Designing a minibinder against serine acetyltransferase

This site on serine acetyltransferase from Pseudomonadota mixes exposed strand backbone, nonpolar side chains and polar loops. A binder has to cover the greasy parts while replacing the hydrogen bonds that the polar groups lose to water. All structures and binding effects here are model predictions, not experimental findings.

Target sequence: MAPVLLYRFGSITSNFKIYPLGSLFSLLNRLLFGIEISRFCKIGPGLCIPHPMGVIIGANSIGSNCIIFQGVTIGSKEIDFPVIRKLRPTIGNNVVIGAGAKILGGIYIADDTTIGANAVVTRDILEGGFTYVGIPATRLENND

Starting binder, 80 residues: DDELDRLARELANAKSAEEAERTLDSIVELARAKGKTSRMEQIRVLQKRAQRASEARGPDAPPEMYQVEIDGQEVLILVN

Co-folded model of the target and the binder:
């Protein structure tokens, strides 16, 4: 049986290395997952990706202890070839990004922000501790 | 939690991905034994220990992404 080589190597950066786990099944799972992480993205410790499917991380930077669910896209709004870091999001610490959310542009996301599933964030979020939802994302009243 | 901190040091010193992942599994099991029953609570325990392991490894260690299973679902976690 010829191996099917589905190669989804995003840029592996000096800040980040995807480690082949010691079994063939683990390797196949990694190859089938659509995880792409920009080599220029600086990521703090403790980033956690539950259900690691269809995640594109093209941020300028991501702080510590973030959680990024499946189907999330983080990147510029414009084509930035070559990479233009100021056109990419800067994400703070302890940010939770719900499944399918899009975070686009050279925007800042404050620490302790929660972004709801399928939200589209295209403007700065300067007030942390709140949940932002919708298209375009706006703060939920009552601080959920 | 002296046991969780010991596991974080063990994670920092892991010599293979298999060893690191076994240690991560132990952290999840201990978190559950201490009453952390939701997946989010277990993820937060994992994140704190990953941050401690990253601090112990120092700035010259390359970042590594490991996998751990929580409630039958794969989770990736970064140790810098």
């Amino acid at each position: 049986m010829a191996p099917v080589l589905l190669y989804r190597f995003g840029s592996i950066t000096s800040n980040f290395k995807i480690y082949p786990l010691g079994s063939l099944f683990s390797l196949l799972n990694r190859l089938l997952f659509g995880i792409e992480i920009s080599r220029f993205c600086k990521i703090g410790p403790g980033l956690c990706i539950p259900h690691p499917m269809g995640v594109i991380i093209g941020a300028n930077s991501i702080g510590s202890n973030c959680i990024i669910f499946q189907g999330v896209t983080i990147g510029s709004k414009e084509i930035d070839f070559p990479v233009i870091r100021k056109l990419r999001p800067t994400i703070g610490n302890n940010v939770v990004i719900g499944a399918g959310a899009k975070i686009l542009g050279g925007i800042y996301i404050a620490d302790d922000t929660t972004i709801g599933a399928n939200a589209v964030v295209t403007r700065d979020i300067l007030e942390g501790g709140f949940t932002y939802v919708g298209i375009p994302a706006t703060r939920l009243e009552n601080n959920d | 939690d002296d046991e969780l901190d010991r596991l974080a040091r063990e994670l920092a010193n892991a010599k293979s991905a298999e060893e690191a992942e076994r240690t991560l599994d132990s952290i999840v099991e201990l978190a559950r034994a201490k009453g952390k029953t939701s997946r989010m609570e277990q993820i937060r325990v994992l994140q704190k220990r990953a941050q401690r392991a990253s601090e112990a490894r120092g700035p010259d260690a390359p970042p590594e992404m490991y996998q751990v299973e929580i409630d039958g679902q794969e989770v990736l976690i970064l140790v810098n």

Each candidate makes substitutions in the binder and is compared with the working design, the best so far.

1. Entry for valine in place of Met65 and arginine in place of Leu76. Predicted verdict: greatly impaired binder. No reliable pose emerges. Met65 packs on target Phe16, and Leu76, in the binder's second strand, on target Pro52. Shortening one or charging the other could spoil this nonpolar packing.

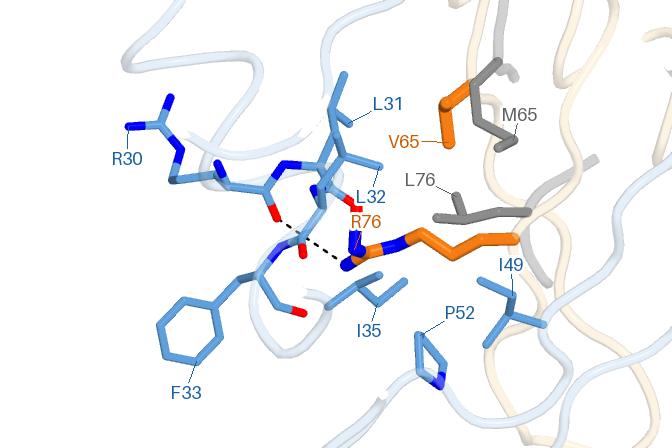
Arg76 and Val65 near target Ile35, Ile49 and Pro52, with old side chains gray, new ones orange and target residues blue. Throughout, dashed lines are the polar contacts of just the one model drawn; the discussion ignores those that don't recur across predictions.

2. With asparagine in place of Glu64 and glutamate in place of Leu78, predicted affinity declines sharply. The model cannot place the binder confidently. Glu64 rests on target Tyr19, while Leu78 lies against target Phe16, Ile43 and Leu47, probably a costly place to bury a carboxylate.

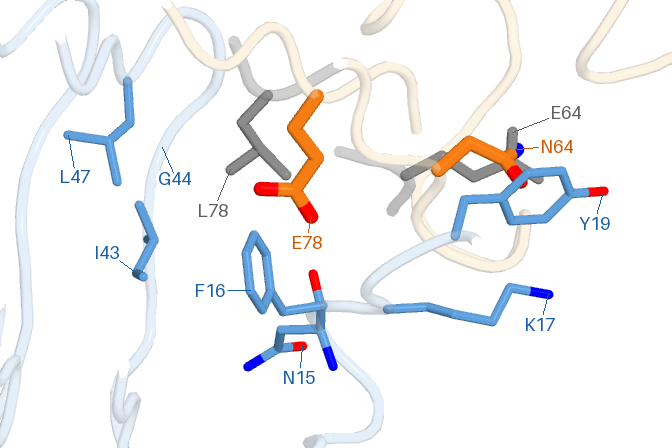
Glu78 and Asn64 overlaid on the earlier pose, near target Phe16, Tyr19, Ile43 and Leu47.

3. Glutamate in place of Arg39, threonine in place of Gln73 and glutamate in place of Val75 make a strongly affinity-reducing change in the prediction. Arg39 grazes target His51, Gln73 hydrogen-bonds to it, and Val75 covers target Pro50. These neighboring contacts are disturbed together, and no dependable pose remains to separate the effects.

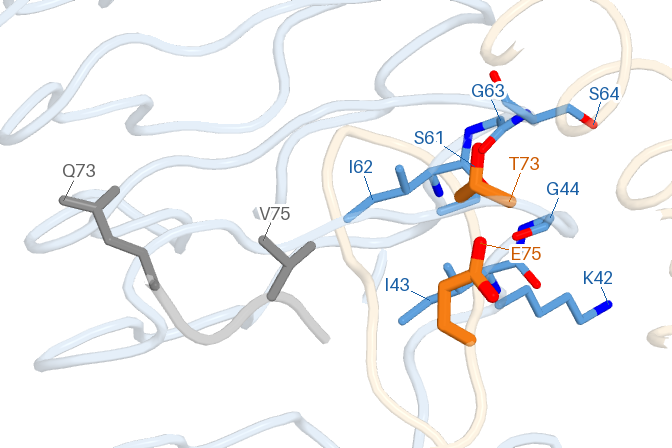
Glu75 and Thr73 overlaid on the earlier pose, with target Lys42, Ile43 and Ser64.

4. Entry for leucine in place of Arg44 and isoleucine in place of Val75. Predicted verdict: severely impaired binder. The pose becomes uncertain. Leucine cannot reproduce the hydrogen bond from Arg44, in the third helix, to the backbone of target Asn65, and isoleucine may crowd target Pro50.

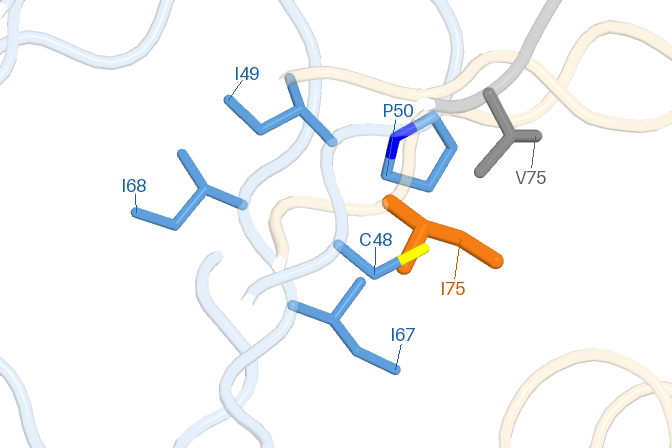
Ile75 overlaid on the earlier pose, near target Cys48, Ile49 and Pro50.

5. With leucine in place of Arg44 and phenylalanine in place of Leu76, computed affinity falls steeply. Again there is no trustworthy pose. The repeat casts suspicion on Leu44, although an aromatic ring may also fit poorly against target Pro52.

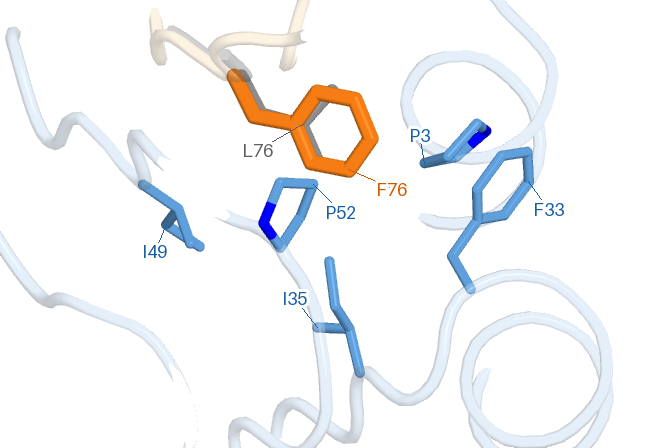
Phe76 with target Phe33, Ile35, Ile49 and Pro52.

6. Proline in place of Met40 and glutamate in place of Gln73 are predicted to be affinity-reducing. The pose shifts, and Glu73 keeps the hydrogen bond to target His51, but Pro40 loses methionine's packing on target Ile67. That loss, perhaps with distortion of the third helix, is the likelier cause.

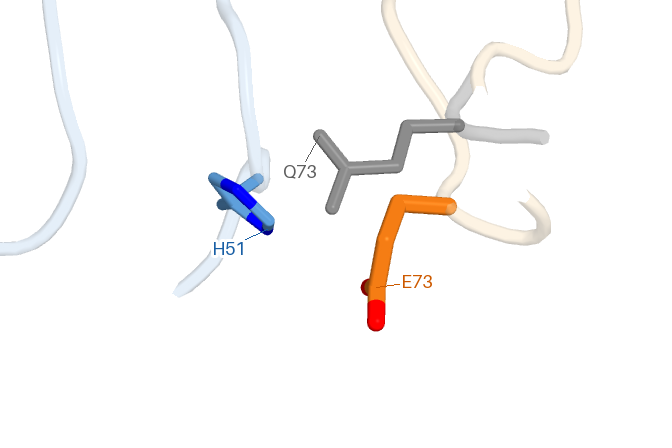
Glu73 beside target His51.

7. Entry for serine in place of Glu64 and aspartate in place of Asn80. Predicted verdict: impaired binder. In a shifted pose, Ser64 loses target Tyr19. The terminal Asp80 still touches target Pro45 but drops the hydrogen bond to the backbone of target Ile43, plausibly because it lacks asparagine's amide donor.

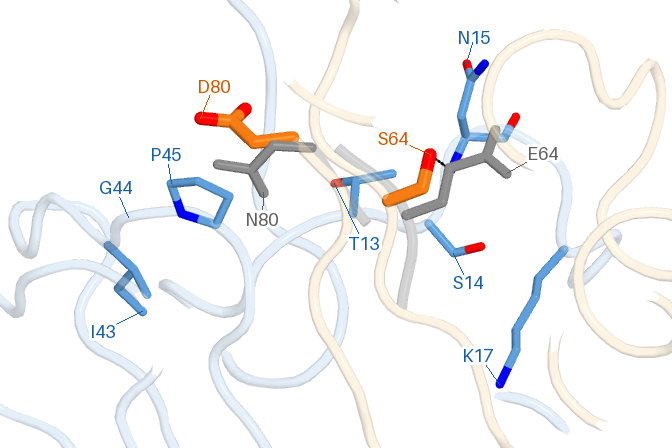
Ser64 and Asp80 with target Lys17, Ile43 and Pro45.

8. With valine in place of Glu21 and tryptophan in place of Asn80, modelled affinity declines. The binder moves, and its second helix loses the contact with target Leu21. Trp80 spreads over target Ile43, Gly44 and Pro45 without the backbone hydrogen bond, so extra surface apparently does not cover the losses.

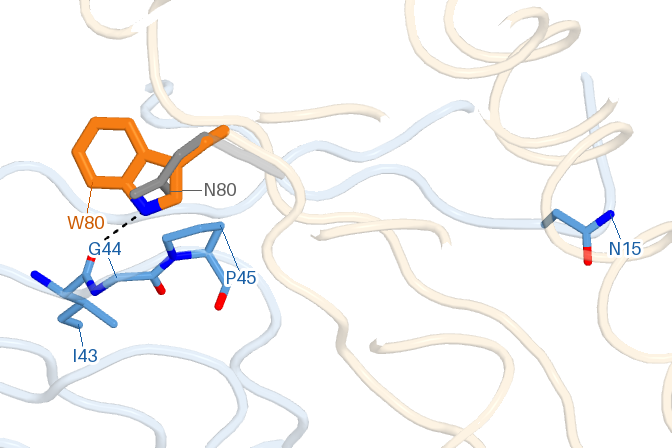
Trp80 with target Ile43, Gly44 and Pro45.

9. Alanine in place of Arg44 and glycine in place of Met65 are computed to be heavily affinity-reducing. No convincing pose forms. The side chains reaching target Asn65 and Phe16 are both gone, and glycine may loosen the first strand, which pairs with target Lys17.

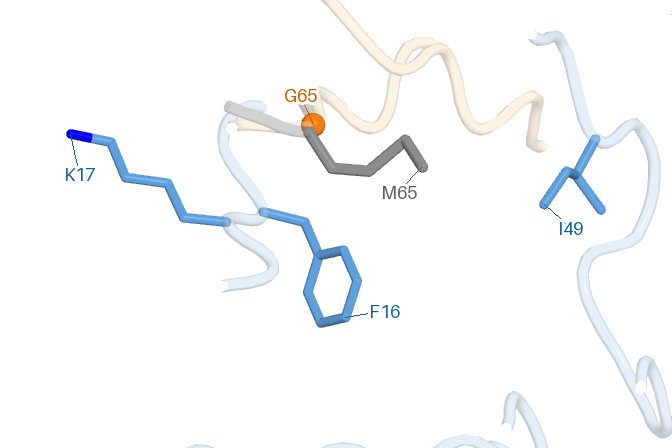
Gly65 with target Phe16, Lys17 and Ile49.

10. Entry for glutamine in place of Asp25 and asparagine in place of Val75. Predicted verdict: improved binder. Position 25 makes no lasting target contact either way, and Asn75 packs on target Pro50 as valine does. The pose shifts, but these contacts do not explain the gain. Both substitutions enter the working design.

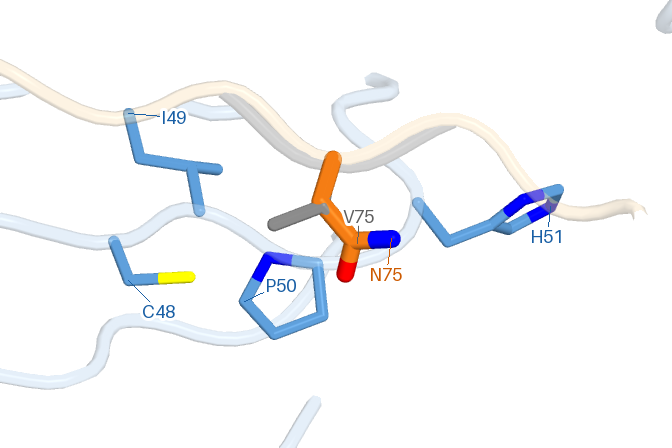
Asn75 near target Cys48, Pro50 and His51, with the old binder overlaid on the new pose.

11. With asparagine in place of Gln51 and tyrosine in place of Ser54, predicted affinity drops. Asn51 keeps the hydrogen bond to target Asn65, and both new helix residues touch target Pro45. Neither loses a partner, so the cause is unclear, though tyrosine's bulk may drive the accompanying shift in pose.

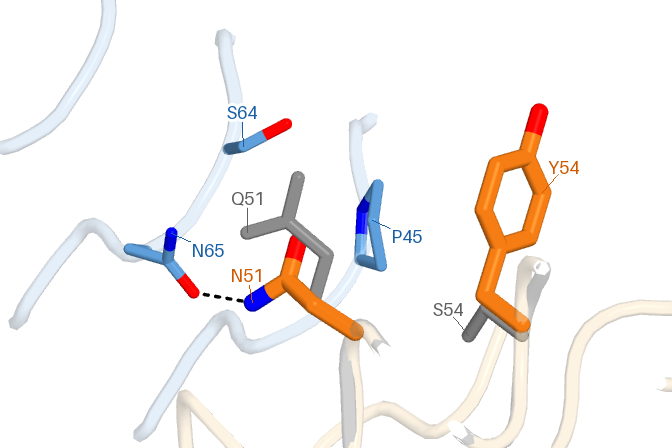
Asn51 and Tyr54 near target Pro45 and Asn65, with the old binder overlaid on the new pose.

12. Leucine in place of Ile43 and arginine in place of Gln51 make a strongly affinity-reducing pair in the model. As the pose moves, Leu43 keeps target Cys48 but loses target Ile67, and Arg51 merely brushes target Pro45 and Asn65, with no hydrogen bond. Shape seems to matter at both helix positions.

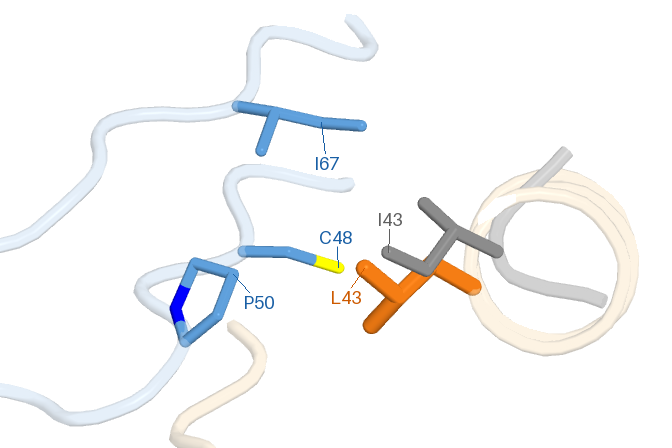
Leu43 with target Cys48, Pro50 and Ile67.

13. Entry for leucine in place of Gln67 and phenylalanine in place of Asn75. Predicted verdict: greatly impaired binder. Position 67 trades target Ser14 for target Leu21 and Arg30, and Phe75 reaches beyond target Pro50 to Cys48. The pose changes, suggesting that the ring may displace the strand.

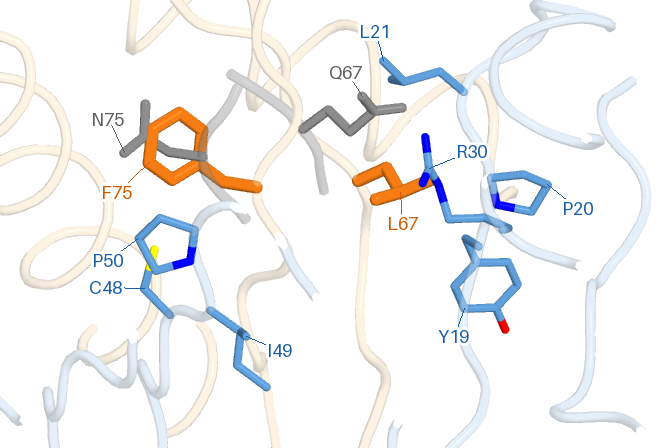
Leu67 and Phe75 with target Leu21, Arg30, Cys48 and Pro50.

14. With isoleucine in place of both Pro63 and Leu76, expected affinity declines. The loop position, by now out of contact, skims target Ile43. Ile76 retains target Pro52 and the backbone bond to target Ile49, and adds target Ile35. The pose shifts, with no obvious explanation for the decline.

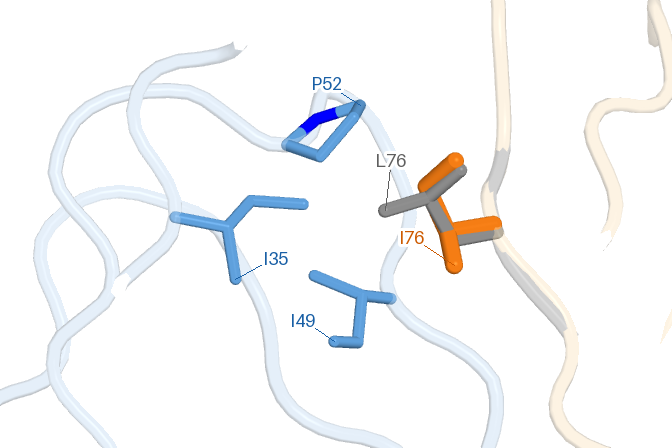
Ile76 near target Ile35, Ile49 and Pro52, with the old binder overlaid on the new pose.

15. Alanine in place of Arg49 and glutamate in place of Pro62 are predicted to be affinity-enhancing. Neither position holds a target contact before or after, so any effect is presumably indirect, through the third helix, the following loop or overall charge. The pose shifts, and both substitutions are carried forward.

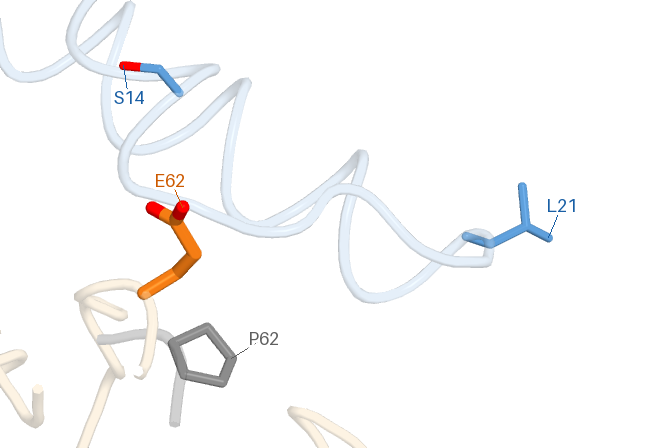
Glu62 with target Ser14 and Leu21.

16. Entry for phenylalanine in place of Ile43 and histidine in place of Glu62. Predicted verdict: impaired binder. Phe43 adds target Pro50 to Cys48 and Ile67, and binder Gln47 and Ile77 gain packing on target Cys48. His62, like glutamate, stays out of contact. The added packing leaves the decline unexplained.

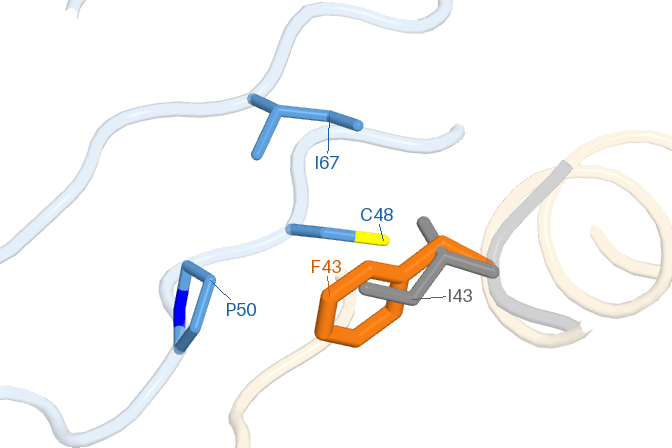
Phe43 with target Cys48, Pro50 and Ile67.

17. With glutamate in place of both Asp2 and Gln67, predicted affinity holds roughly steady. Position 2, in the first helix, stays off the target, and position 67 gives up only a glancing touch on target Arg30. The working design is unchanged.

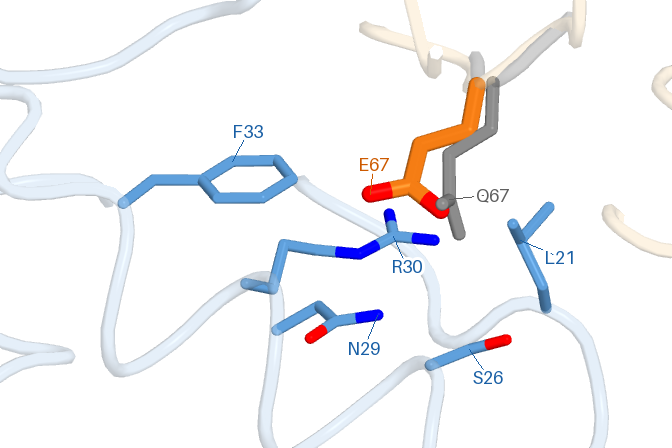
Glu67 with target Leu21, Asn29 and Arg30.

18. Proline in place of Arg39, lysine in place of Arg52 and proline in place of Glu74 make an affinity-enhancing change in the model. The pose shifts, Pro39 gives up arginine's hydrogen bond to target His51, and position 52 stays out of contact. Pro74 keeps the backbone bond to target His51, presumably through its carbonyl, and adds packing on target Pro52. That could help, but it is not tested alone. All three are kept.

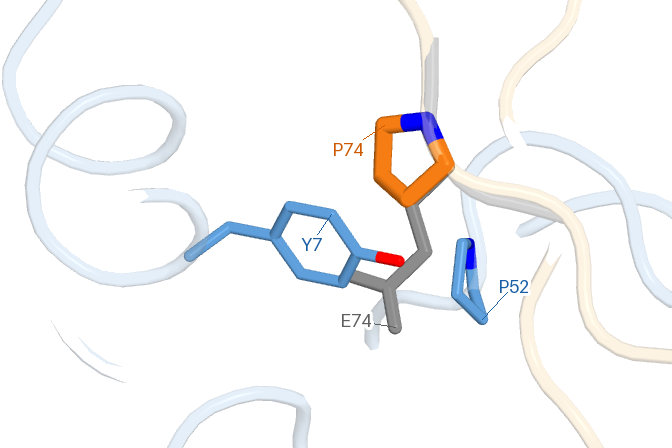
Pro74 near target Tyr7 and Pro52, with the old binder overlaid on the new pose.

19. Entry for asparagine in place of Gln73, tyrosine in place of Asn75 and leucine in place of Asn80. Predicted verdict: severely impaired binder. Asn73 still packs on target His51. Tyr75 extends from target Pro50 to Cys48, as phenylalanine does, while Leu80 touches target Gly44 and Pro45 but loses the hydrogen bond to target Ile43. Either of those last two substitutions could be responsible.

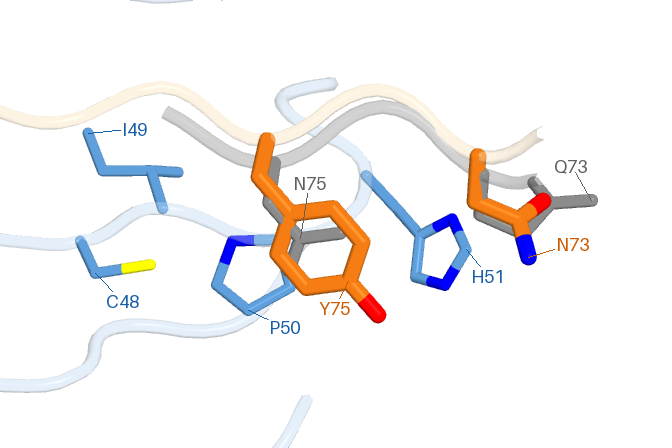
Tyr75 and Asn73 with target Cys48, Pro50 and His51.

Candidate 18 is the best overall, predicted to be far better than the start and with a confidently modelled interface. It carries Gln25, Pro39, Ala49, Lys52, Glu62, Pro74 and Asn75.

Final sequence: DDELDRLARELANAKSAEEAERTLQSIVELARAKGKTSPMEQIRVLQKAAQKASEARGPDAEPEMYQVEIDGQPNLILVN

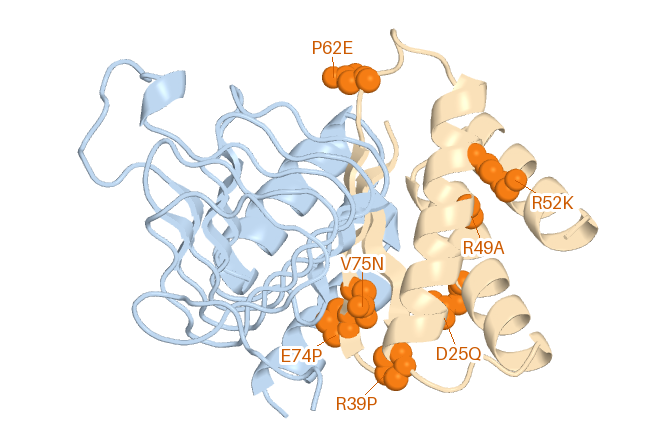
The final complex, target pale blue and binder pale orange, with side chains that differ from the start as orange spheres.

The predictions favor a binder strand that pairs with the backbone of target Gly46, Leu47, Ile49 and His51. Along it, they favor Pro74 and Leu76 against target Pro52, a compact residue such as Asn75 over target Pro50, and Leu78 against target Ile43 and Leu47. Asn80 finishes it with a hydrogen bond to the backbone of target Ile43.

On the binder's third helix, they favor nonpolar Met40 and Ile43 over target Ile67, a small Ser54 beside target Pro45, and the Gln47 amide bonding to the backbone of target Gly46, Asn65 and Cys66. Binder Ala17 adds packing on target Tyr19.

Because substitutions always come in groups, the cautions are inferences. The predictions disfavor charges at binder positions 75, 76 and 78, aromatic rings at 43, 75 and 76, and replacing Asn80. Candidates lacking Arg44 or Met65 also fare badly, although neither residue holds a contact in the final pose. Added contact alone is a poor guide to predicted affinity at this site.